Student: The target is BON domain-containing protein, from Anaerolineae.
Target sequence: METNEYPNVYQIHIKGHLDEHRMRWFEGFTVLQHQNGETIISGEMDQAALHGVLNRIRDLGMVIISVKCLVIKGKSNTNGDSLGEPYE
Starting binder, 67 residues: SYFEELEKLLREINDPELRRAARRMIRLLKRLEKSGASDEEIERVAKIFIEEIRKLIRELERAAASQ

The two are predicted to dock like this:
Amino acid sequence: METNEYPNVYQIHIKGHLDEHRMRWFEGFTVLQHQNGETIISGEMDQAALHGVLNRIRDLGMVIISVKCLVIKGKSNTNGDSLGEPYE
Amino acid sequence: SYFEELEKLLREINDPELRRAARRMIRLLKRLEKSGASDEEIERVAKIFIEEIRKLIRELERAAASQ
Repeated sequence: METNEYPNVYQIHIKGHLDEHRMRWFEGFTVLQHQNGETIISGEMDQAALHGVLNRIRDLGMVIISVKCLVIKGKSNTNGDSLGEPYE
Repeated sequence: SYFEELEKLLREINDPELRRAARRMIRLLKRLEKSGASDEEIERVAKIFIEEIRKLIRELERAAASQ
């Protein structure tokens, strides 16, 4: 229940565009589809969500160009708690 | 501020899908702030989001100019 944890923010860059049907697989995430034919999926993801997103991309047969962690999980709580995230 | 810049970009966006994406990005940044992410982390993500939005605005403007 501690409010000092927040999910990592990931940005996943893939080759190709998603059609209307496939877009629903990524509901809740920001999906930007560029004119060069590439797609960027970003949002808050814990490890389970990240693996879920990656599995869906794999199931679609799309090529992953990169996976970037934009926010590395950290404790920004009051400094009275030094335990942080003990496990990465 | 990065929230002011994103709000300014929202006013410039005519494409409804891009507007929805920008609003979602703003909501994500607000959630990070409420969850205790540092100002530095929020700024880093915001700059990335702003650049991605601007890139898409330029792409949409270029496509419109070609019409």
No lab has tested any of this: the structures are computed, and each effect is judged from a structure prediction model's own interface score. The first variant is Arg31Phe/Lys55Phe, with residue 31 on the binder's helix 2 and 55 on helix 3. What happens?

Tutor: Predicted affinity decreases sharply, so the starting design stays the best design so far. In it, Arg31 forms a salt bridge with the target's Glu44, and Lys55 lies against the target's His34. Phe cannot replace the lost positive charge at 31, which probably hurts. The model finds no reliable placement for the variant, so its new contacts can't be read, and the two edits can't be separated.

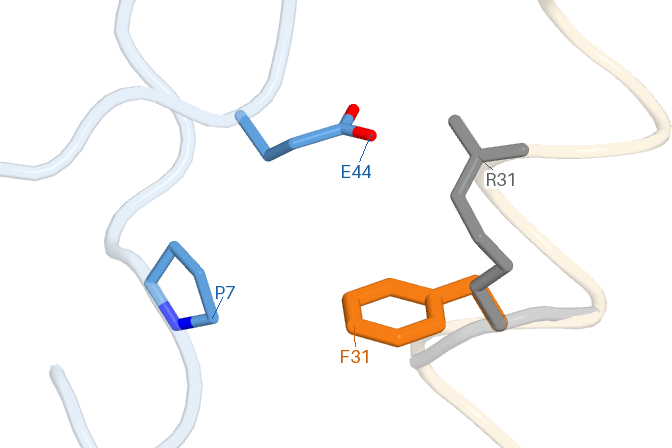
Arg31Phe on the binder, near Pro7 and Glu44 of the target; old side chain gray, new one orange, target residues blue. Only one of the repeated predictions is pictured each time, with dashes for its possible hydrogen bonds; the text follows the consensus of the predictions, so the two can differ.

Student: Next, from the same starting design, Leu28Phe/Val45Pro/Lys55Arg. Residue 28 is on helix 2, the other two on helix 3.

Tutor: This variant is predicted to destabilize the complex badly, and it is not carried forward. Leu28 had nestled against the target's Val9, Gly43 and Glu44, Val45 against Leu70, and Lys55 against His34. No dependable pose replaces these. A likely contributor is Pro45, since proline disrupts the middle of a helix, but the variant doesn't isolate it.

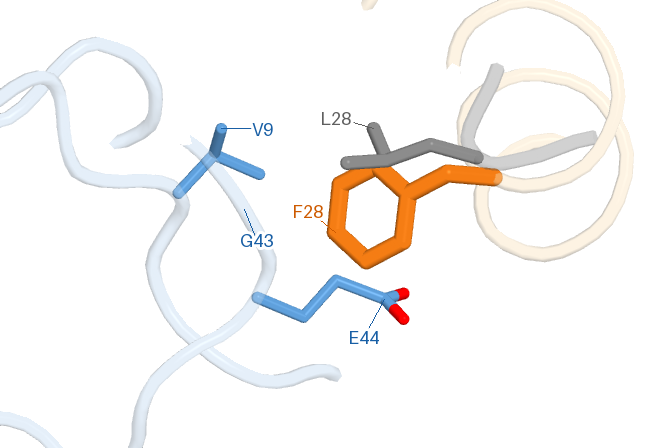
Leu28Phe laid onto the earlier design's pose, with the target's Val9, Gly43 and Glu44.

Student: And Leu18Asn/Ile48Thr/Glu52Leu, again on the starting design? That is one edit on helix 2 and two on helix 3.

Tutor: Predicted affinity drops by a large margin, and the best design so far is unchanged. Ile48 had packed against the target's Leu70, Glu52 had hydrogen-bonded to His34, and Leu18 had only grazed Leu32. The edits put polar groups where two greasy side chains were and remove a charged one at 52, a plausible source of trouble. The variant's own pose is too uncertain to show more.

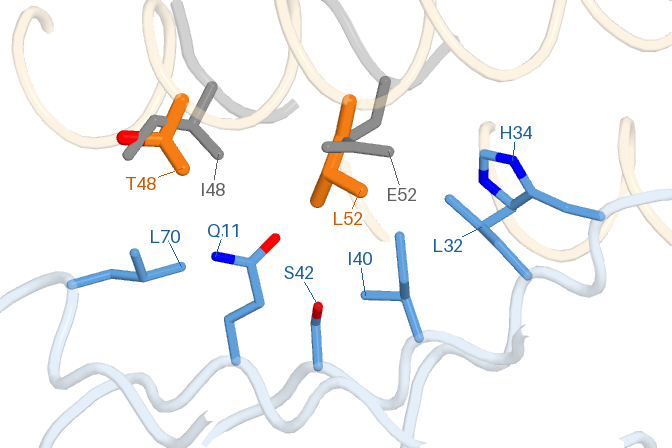
Glu52Leu and Ile48Thr, with the target's Gln11, Leu32, His34, Ile40, Ser42 and Leu70.

Student: What about Lys55Arg alone, on helix 3?

Tutor: Predicted affinity hardly changes, so the starting design is kept. Lys55 packs against the target's His34, and Arg55 does the same. Both side chains are long and positively charged, which probably explains why the swap matters so little here.

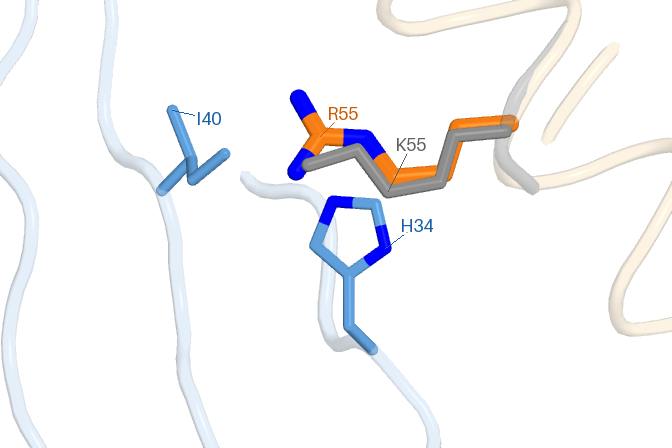
Lys55Arg beside His34 and Ile40 of the target.

Student: Then Glu41Phe by itself, at a helix 3 position?

Tutor: It is predicted to destabilize the complex severely, and it is dropped. Glu41 made only slight contact with the target's Val71 and Ile72, so little was there to lose. Phe may be too bulky for this spot, but with no trustworthy pose for the variant, the contacts don't settle the reason.

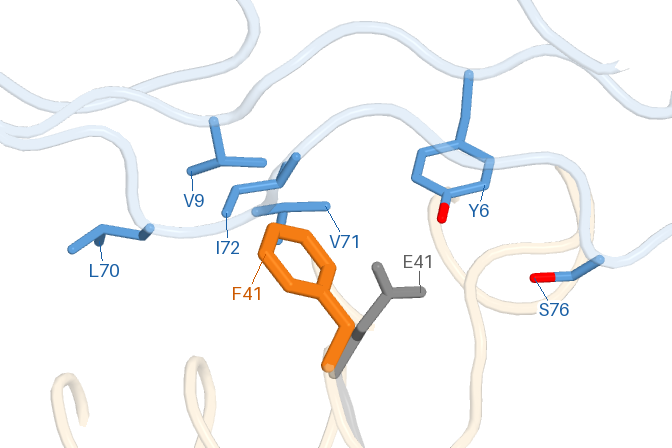
Glu41Phe laid onto the earlier design's pose, with the target's Tyr6, Val9, Leu70, Val71, Ile72 and Ser76.

Student: The same position comes up in Ser35Gly/Glu41Lys/Leu56Lys. Residue 35 is near the end of helix 2, and 56 is on helix 3.

Tutor: Predicted affinity increases, and this becomes the best design so far. Lys41 now hydrogen-bonds to the target's Tyr6 and to the backbone of Ile72 and Lys75, where Glu41 made only light contact. Lys56 gives up Leu56's packing on Leu32 but stays against His34 and gains a hydrogen bond to the backbone of Gln33. Gly35, like Ser35, only skims the target. The new polar contacts probably help, though the three edits share the credit.

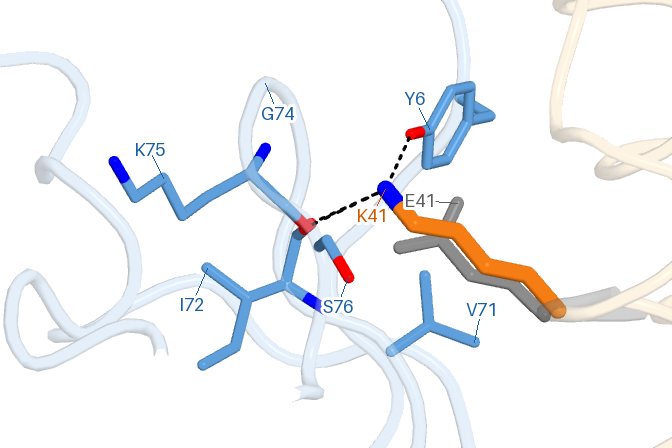
Glu41Lys, with the target's Tyr6, Val71, Ile72, Gly74, Lys75 and Ser76.

Student: On that new design, what does Arg24Asn do, on helix 2?

Tutor: Predicted affinity decreases, so the edit is not kept. Arg24's side chain hydrogen-bonds to the backbone of the target's Gly28 and packs on Gly28 and Thr30. Asn24 merely brushes Phe29 and Thr30. Asn is shorter and uncharged, so it probably cannot keep that hold. Leu28 and Arg31 regain packing on Glu44, but that doesn't rescue the prediction.

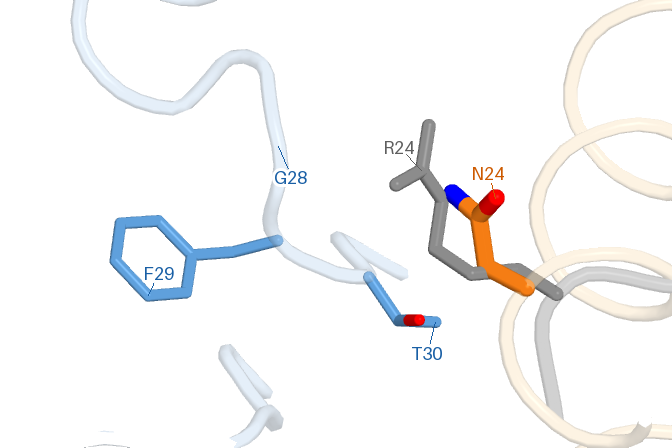
Arg24Asn beside Gly28, Phe29 and Thr30 of the target.

Student: Next is Glu4Arg/Lys55Arg, pairing a helix 1 edit with one already seen on helix 3.

Tutor: This pair is predicted to stabilize the complex, and it becomes the best design so far. The contacts don't say why. Residue 4 has no steady contact with the target before or after, Arg55 packs on His34 just as Lys55 did, and Lys41 even loses its bond to the backbone of Ile72. Lys55Arg alone made little difference on the starting design, but that doesn't prove Glu4Arg is responsible on this one.

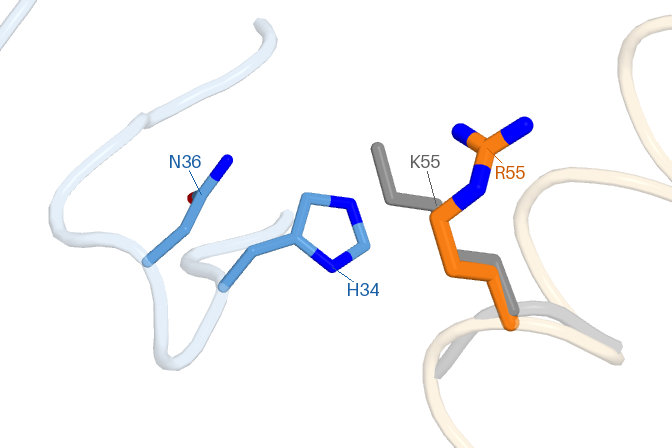
Lys55Arg beside the target's His34 and Asn36.

Student: On this design, Leu28Trp/Ala37Val? Residue 37 sits in the loop after helix 2.

Tutor: Predicted affinity falls steeply, and neither edit is carried forward. Leu28 packs on the target's Val9, Gly43 and Glu44, and Ala37 on Tyr6. Trp is much larger than Leu and may not fit, but the model gives no firm pose to check, and Ala37Val changes at the same time.

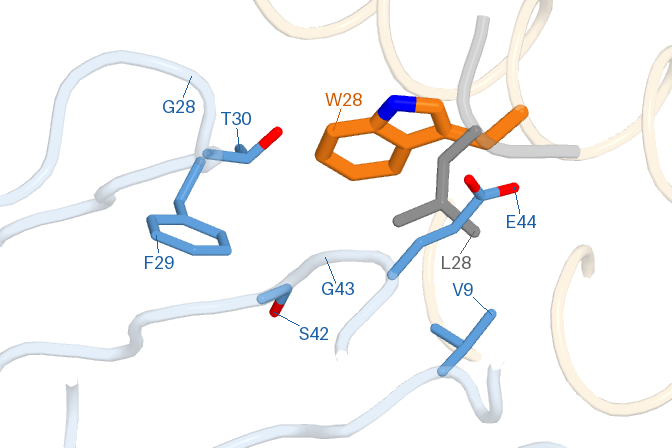
Leu28Trp, with the target's Val9, Gly28, Phe29, Thr30, Ser42, Gly43 and Glu44.

Student: And Arg24Asn/Ala37Val/Ala63Glu, the last edit being far along helix 3?

Tutor: Predicted affinity decreases, and the best design so far stays. Asn24 again loses the bond to the backbone of Gly28, leaving only faint contact with Phe29 and Thr30. Val37 shifts from the target's Tyr6 to its Lys73, and the binder's Leu32 also loses Tyr6. Residue 63 just touches Gln35 either way. The loss of Arg24's hold is a likely part of the cost, not a proven whole.

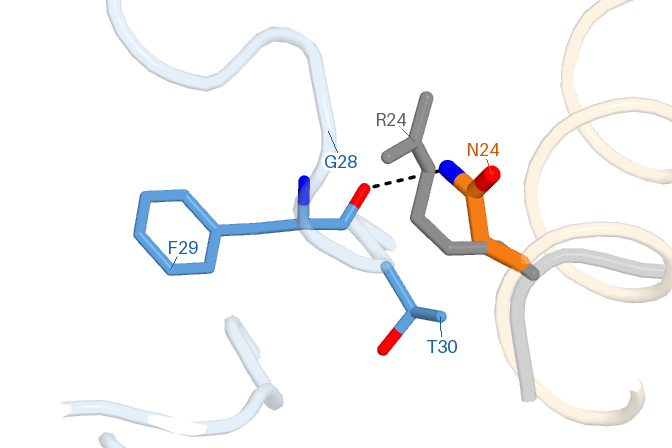
Arg24Asn, as part of the triple variant, beside the target's Gly28, Phe29 and Thr30.

Student: What if Arg24Asn is paired with Arg55Lys instead?

Tutor: That is also predicted to destabilize the complex, and it is set aside. Lys55 still packs on His34, while Asn24 once more lacks Arg24's bond to Gly28's backbone. Glu52 trades a hydrogen bond to the target's Gln11 for one to His34. The change at 24 looks the likelier cause, because Lys and Arg behave so alike at 55.

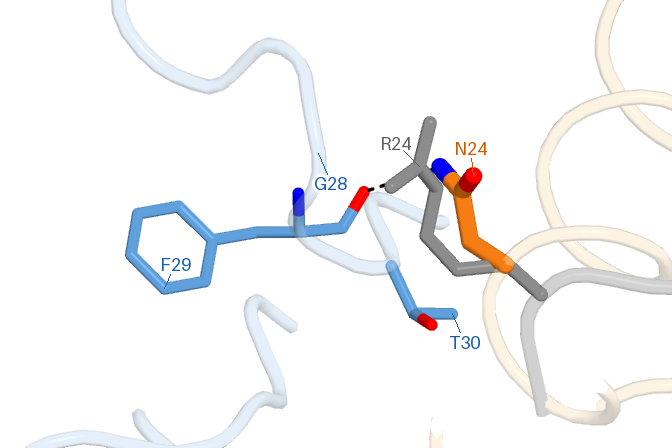
Arg24Asn, paired with Arg55Lys, beside the target's Gly28, Phe29 and Thr30.

Student: Now three gentler swaps: Leu28Ile on helix 2 with Val45Ala/Glu59Gln on helix 3.

Tutor: Predicted affinity still decreases, so none is kept. Ile28 holds the same three target residues as Leu28. Ala45 loses a light touch on Leu70. Gln59 keeps its side chain's bonds to His34 and to the backbone of Gln35, but the bond from residue 59's own backbone to Gln35 disappears. Met25 also loses Thr30, though Lys41 regains the backbone of Ile72. Losing Glu59's charge may matter, but the edits aren't separated.

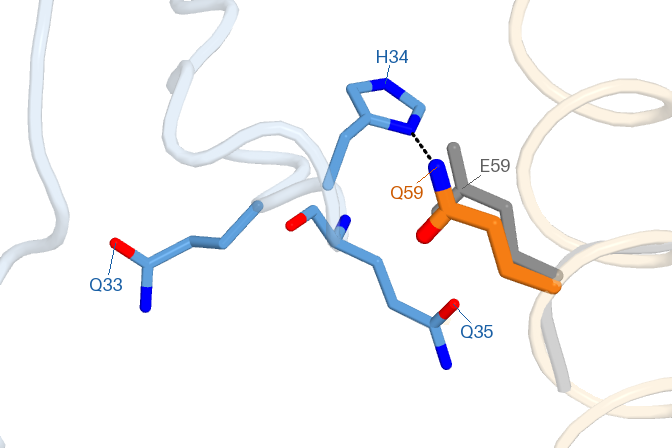
Glu59Gln, with the target's Gln33, His34 and Gln35.

Student: Leu32Met/Gly35Phe, both on helix 2?

Tutor: Predicted affinity goes down, and the best design so far holds. Leu32 packs on the target's Tyr6, Pro7, Val9 and Val71, but Met32 keeps only Val71. Phe35 gains packing on Glu5 and Tyr6, where Gly35 had just grazed the surface. The new aromatic contact apparently doesn't make up for what Leu32 gave, though the pair was only tried together.

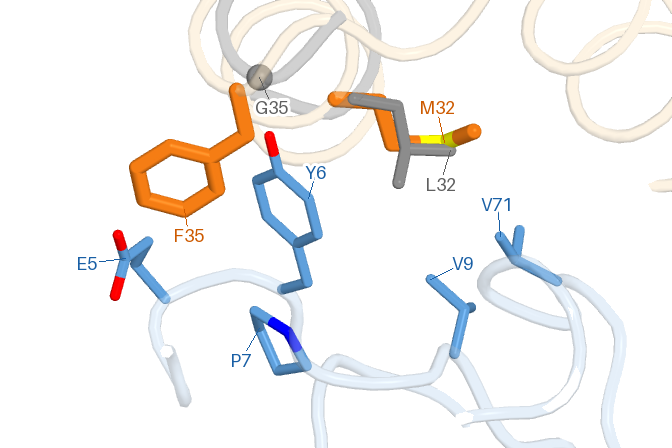
Leu32Met and Gly35Phe, with the target's Glu5, Tyr6, Pro7, Val9 and Val71.

Student: Back to helix 3, with Lys41Leu alone?

Tutor: It is predicted to stabilize the complex further, and this is the new best design so far. Lys41 had a hydrogen bond to the target's Tyr6. Leu41 gives that up and packs on both Tyr6 and Val71. A greasy side chain probably suits this patch of aromatic ring and valine better than a charged one.

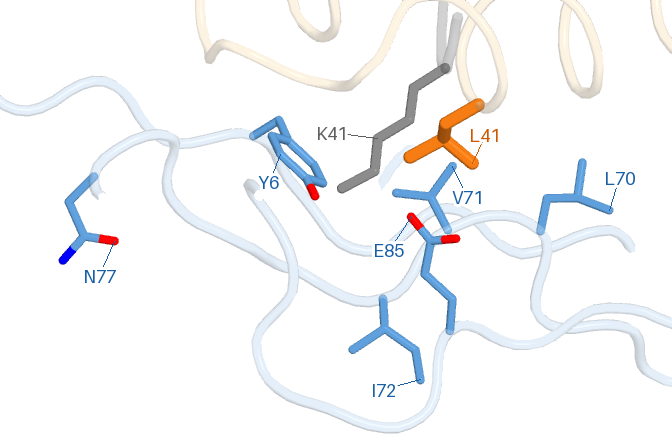
Lys41Leu, with the target's Tyr6, Leu70, Val71, Ile72, Asn77 and Glu85.

Student: On top of that, Phe49Leu/Glu52Asp, both on helix 3?

Tutor: Predicted affinity decreases greatly, and both edits are dropped. The contacts don't account for a fall this large. Phe49 only touches Leu70, and Leu49 shifts to a faint touch on Gln11 and Ser42. Asp52 even forms a hydrogen bond to Gln11, where Glu52 had made light contact with several target residues.

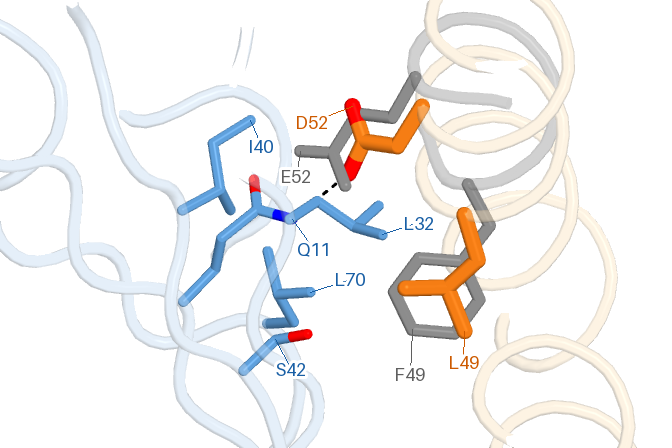
Glu52Asp and Phe49Leu, with the target's Gln11, Leu32, Ile40, Ser42 and Leu70.

Student: Then Arg24Lys/Glu59Asp, which keeps the charge at both positions?

Tutor: Even so, the complex is predicted to be destabilized, and the best design so far stands. Lys24 bonds to the backbone of Glu27 and Phe29 instead of Gly28, and loses the packing on Gly28. Asp59 keeps its side chain's bonds to His34 and Gln35's backbone but loses its packing on His34 and its own backbone's bond to Gln35. Asp is shorter than Glu, which may explain the lost packing, so charge alone seems not to be enough.

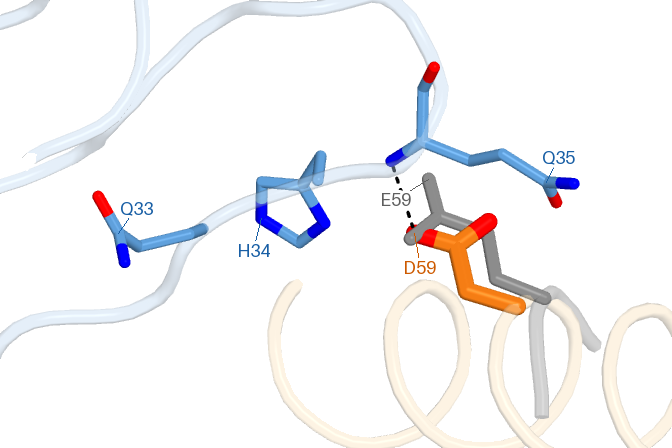
Glu59Asp, with the target's Gln33, His34 and Gln35.

Student: And Leu18Ile on helix 2 with Glu59Ile on helix 3?

Tutor: Predicted affinity collapses, and neither edit is kept. Ile59 loses every hydrogen bond Glu59 made to His34 and Gln35, keeping only packing on Gln35. Ile has no polar side-chain group to replace them, a probable reason for the drop. Leu18's slight touch on Leu32 also goes, while Glu17 gains a bond to the backbone of Gln33.

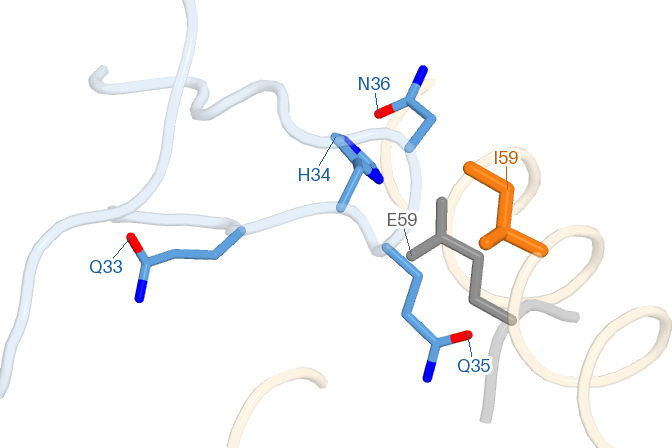
Glu59Ile, with the target's Gln33, His34, Gln35 and Asn36.

Student: What about Leu41Val/Glu52Leu/Arg55Ile, all on helix 3?

Tutor: This, too, is predicted to destabilize the complex strongly, so it goes no further. Val41 keeps Val71 but loses Tyr6. Leu52 gains packing on Leu32 and Ile40. Ile55 loses Arg55's hydrogen bond to Asn36 and nearly all contact with His34, and Lys56 comes away from His34 as well. Swapping a long charged side chain for a short greasy one at 55 probably costs more than Leu52 brings, but the blame can't be divided.

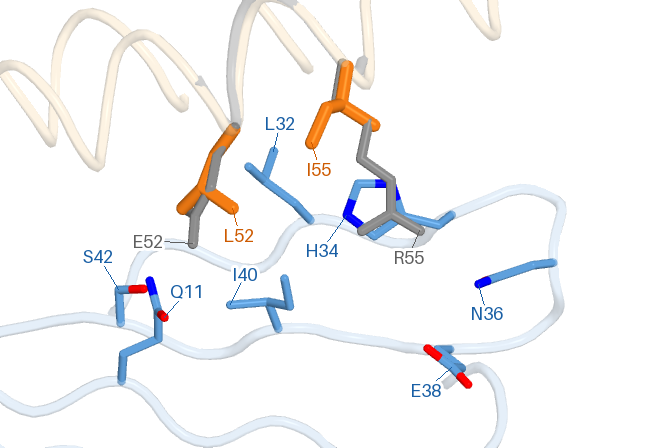
Glu52Leu and Arg55Ile, with the target's Gln11, Leu32, His34, Asn36, Glu38, Ile40 and Ser42.

Student: And Arg24Asn/Leu41Lys/Phe49Leu?

Tutor: Predicted affinity decreases by a wide margin, and the best design so far remains. Lys41 regains a hydrogen bond to Tyr6 but loses Val71, consistent with a greasy side chain suiting that site. Asn24 this time bonds to the backbone of Glu27 and Phe29, yet loses Gly28. Leu49 barely reaches Ser42. No one edit can be singled out.

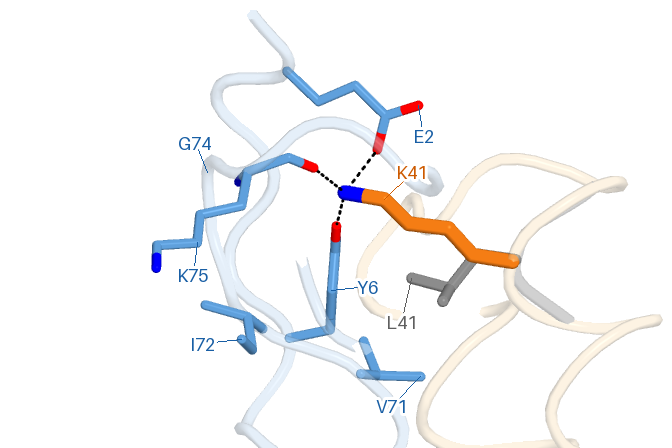
Leu41Lys, with the old binder laid onto the new pose and the target's Glu2, Tyr6, Val71, Ile72, Gly74 and Lys75.

Student: Which design ends up as the overall best?

Tutor: The one made by Lys41Leu. It differs from the start by Glu4Arg/Ser35Gly/Glu41Leu/Lys55Arg/Leu56Lys, and its predicted affinity is much higher than the starting design's.
Final sequence: SYFRELEKLLREINDPELRRAARRMIRLLKRLEKGGASDELIERVAKIFIEEIRRKIRELERAAASQ

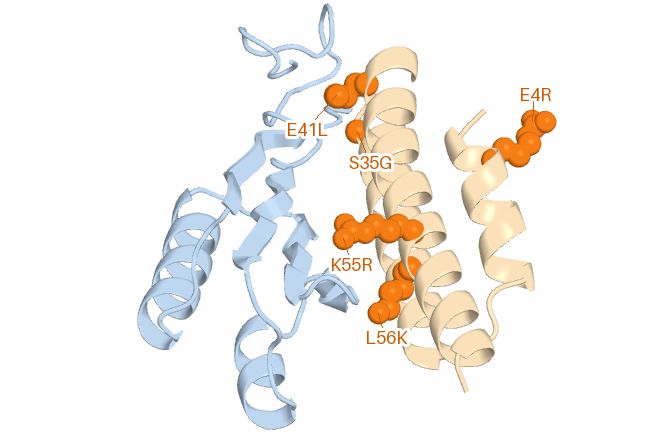
The whole final complex, target pale blue and binder pale orange, with the side chains that differ from the start as orange spheres.

Student: So what does this target want from a binder?

Tutor: The predictions favor a greasy center with polar, mostly charged side chains around it. On the binder's helix 2, Leu28 and Leu32 meet the target's Val9, Tyr6 and Val71. On helix 3, Leu41 covers Tyr6 and Val71, and Ile48 covers Leu70. Size matters: Phe alone at 41 did badly, and larger or reshaped side chains at 28 appeared only in variants that lost. At 41, Leu beat Lys in a direct swap.

Around that center, Arg24 is best left alone. Asn there lost on its own, and every variant that changed it lost. Arg31 offers a positive charge to Glu44. Position 55 wants a long, positive side chain, Arg or Lys, beside His34. Glu59 suits His34 and Gln35, and Gln, Asp and Ile each came with a loss, though always alongside other edits. Lys56 reaches Gln33's backbone, but it arrived in a group, so its own share is unknown.

The predictions also advise caution at Phe49 and Glu52, where every variant tried fell sharply for reasons the contacts leave unclear, and none tested either position alone. The benefit of the pair containing Glu4Arg is unexplained too. In short, keep the greasy contacts snug, keep the charges that have a partner, and don't assume that a new contact pays for a lost one.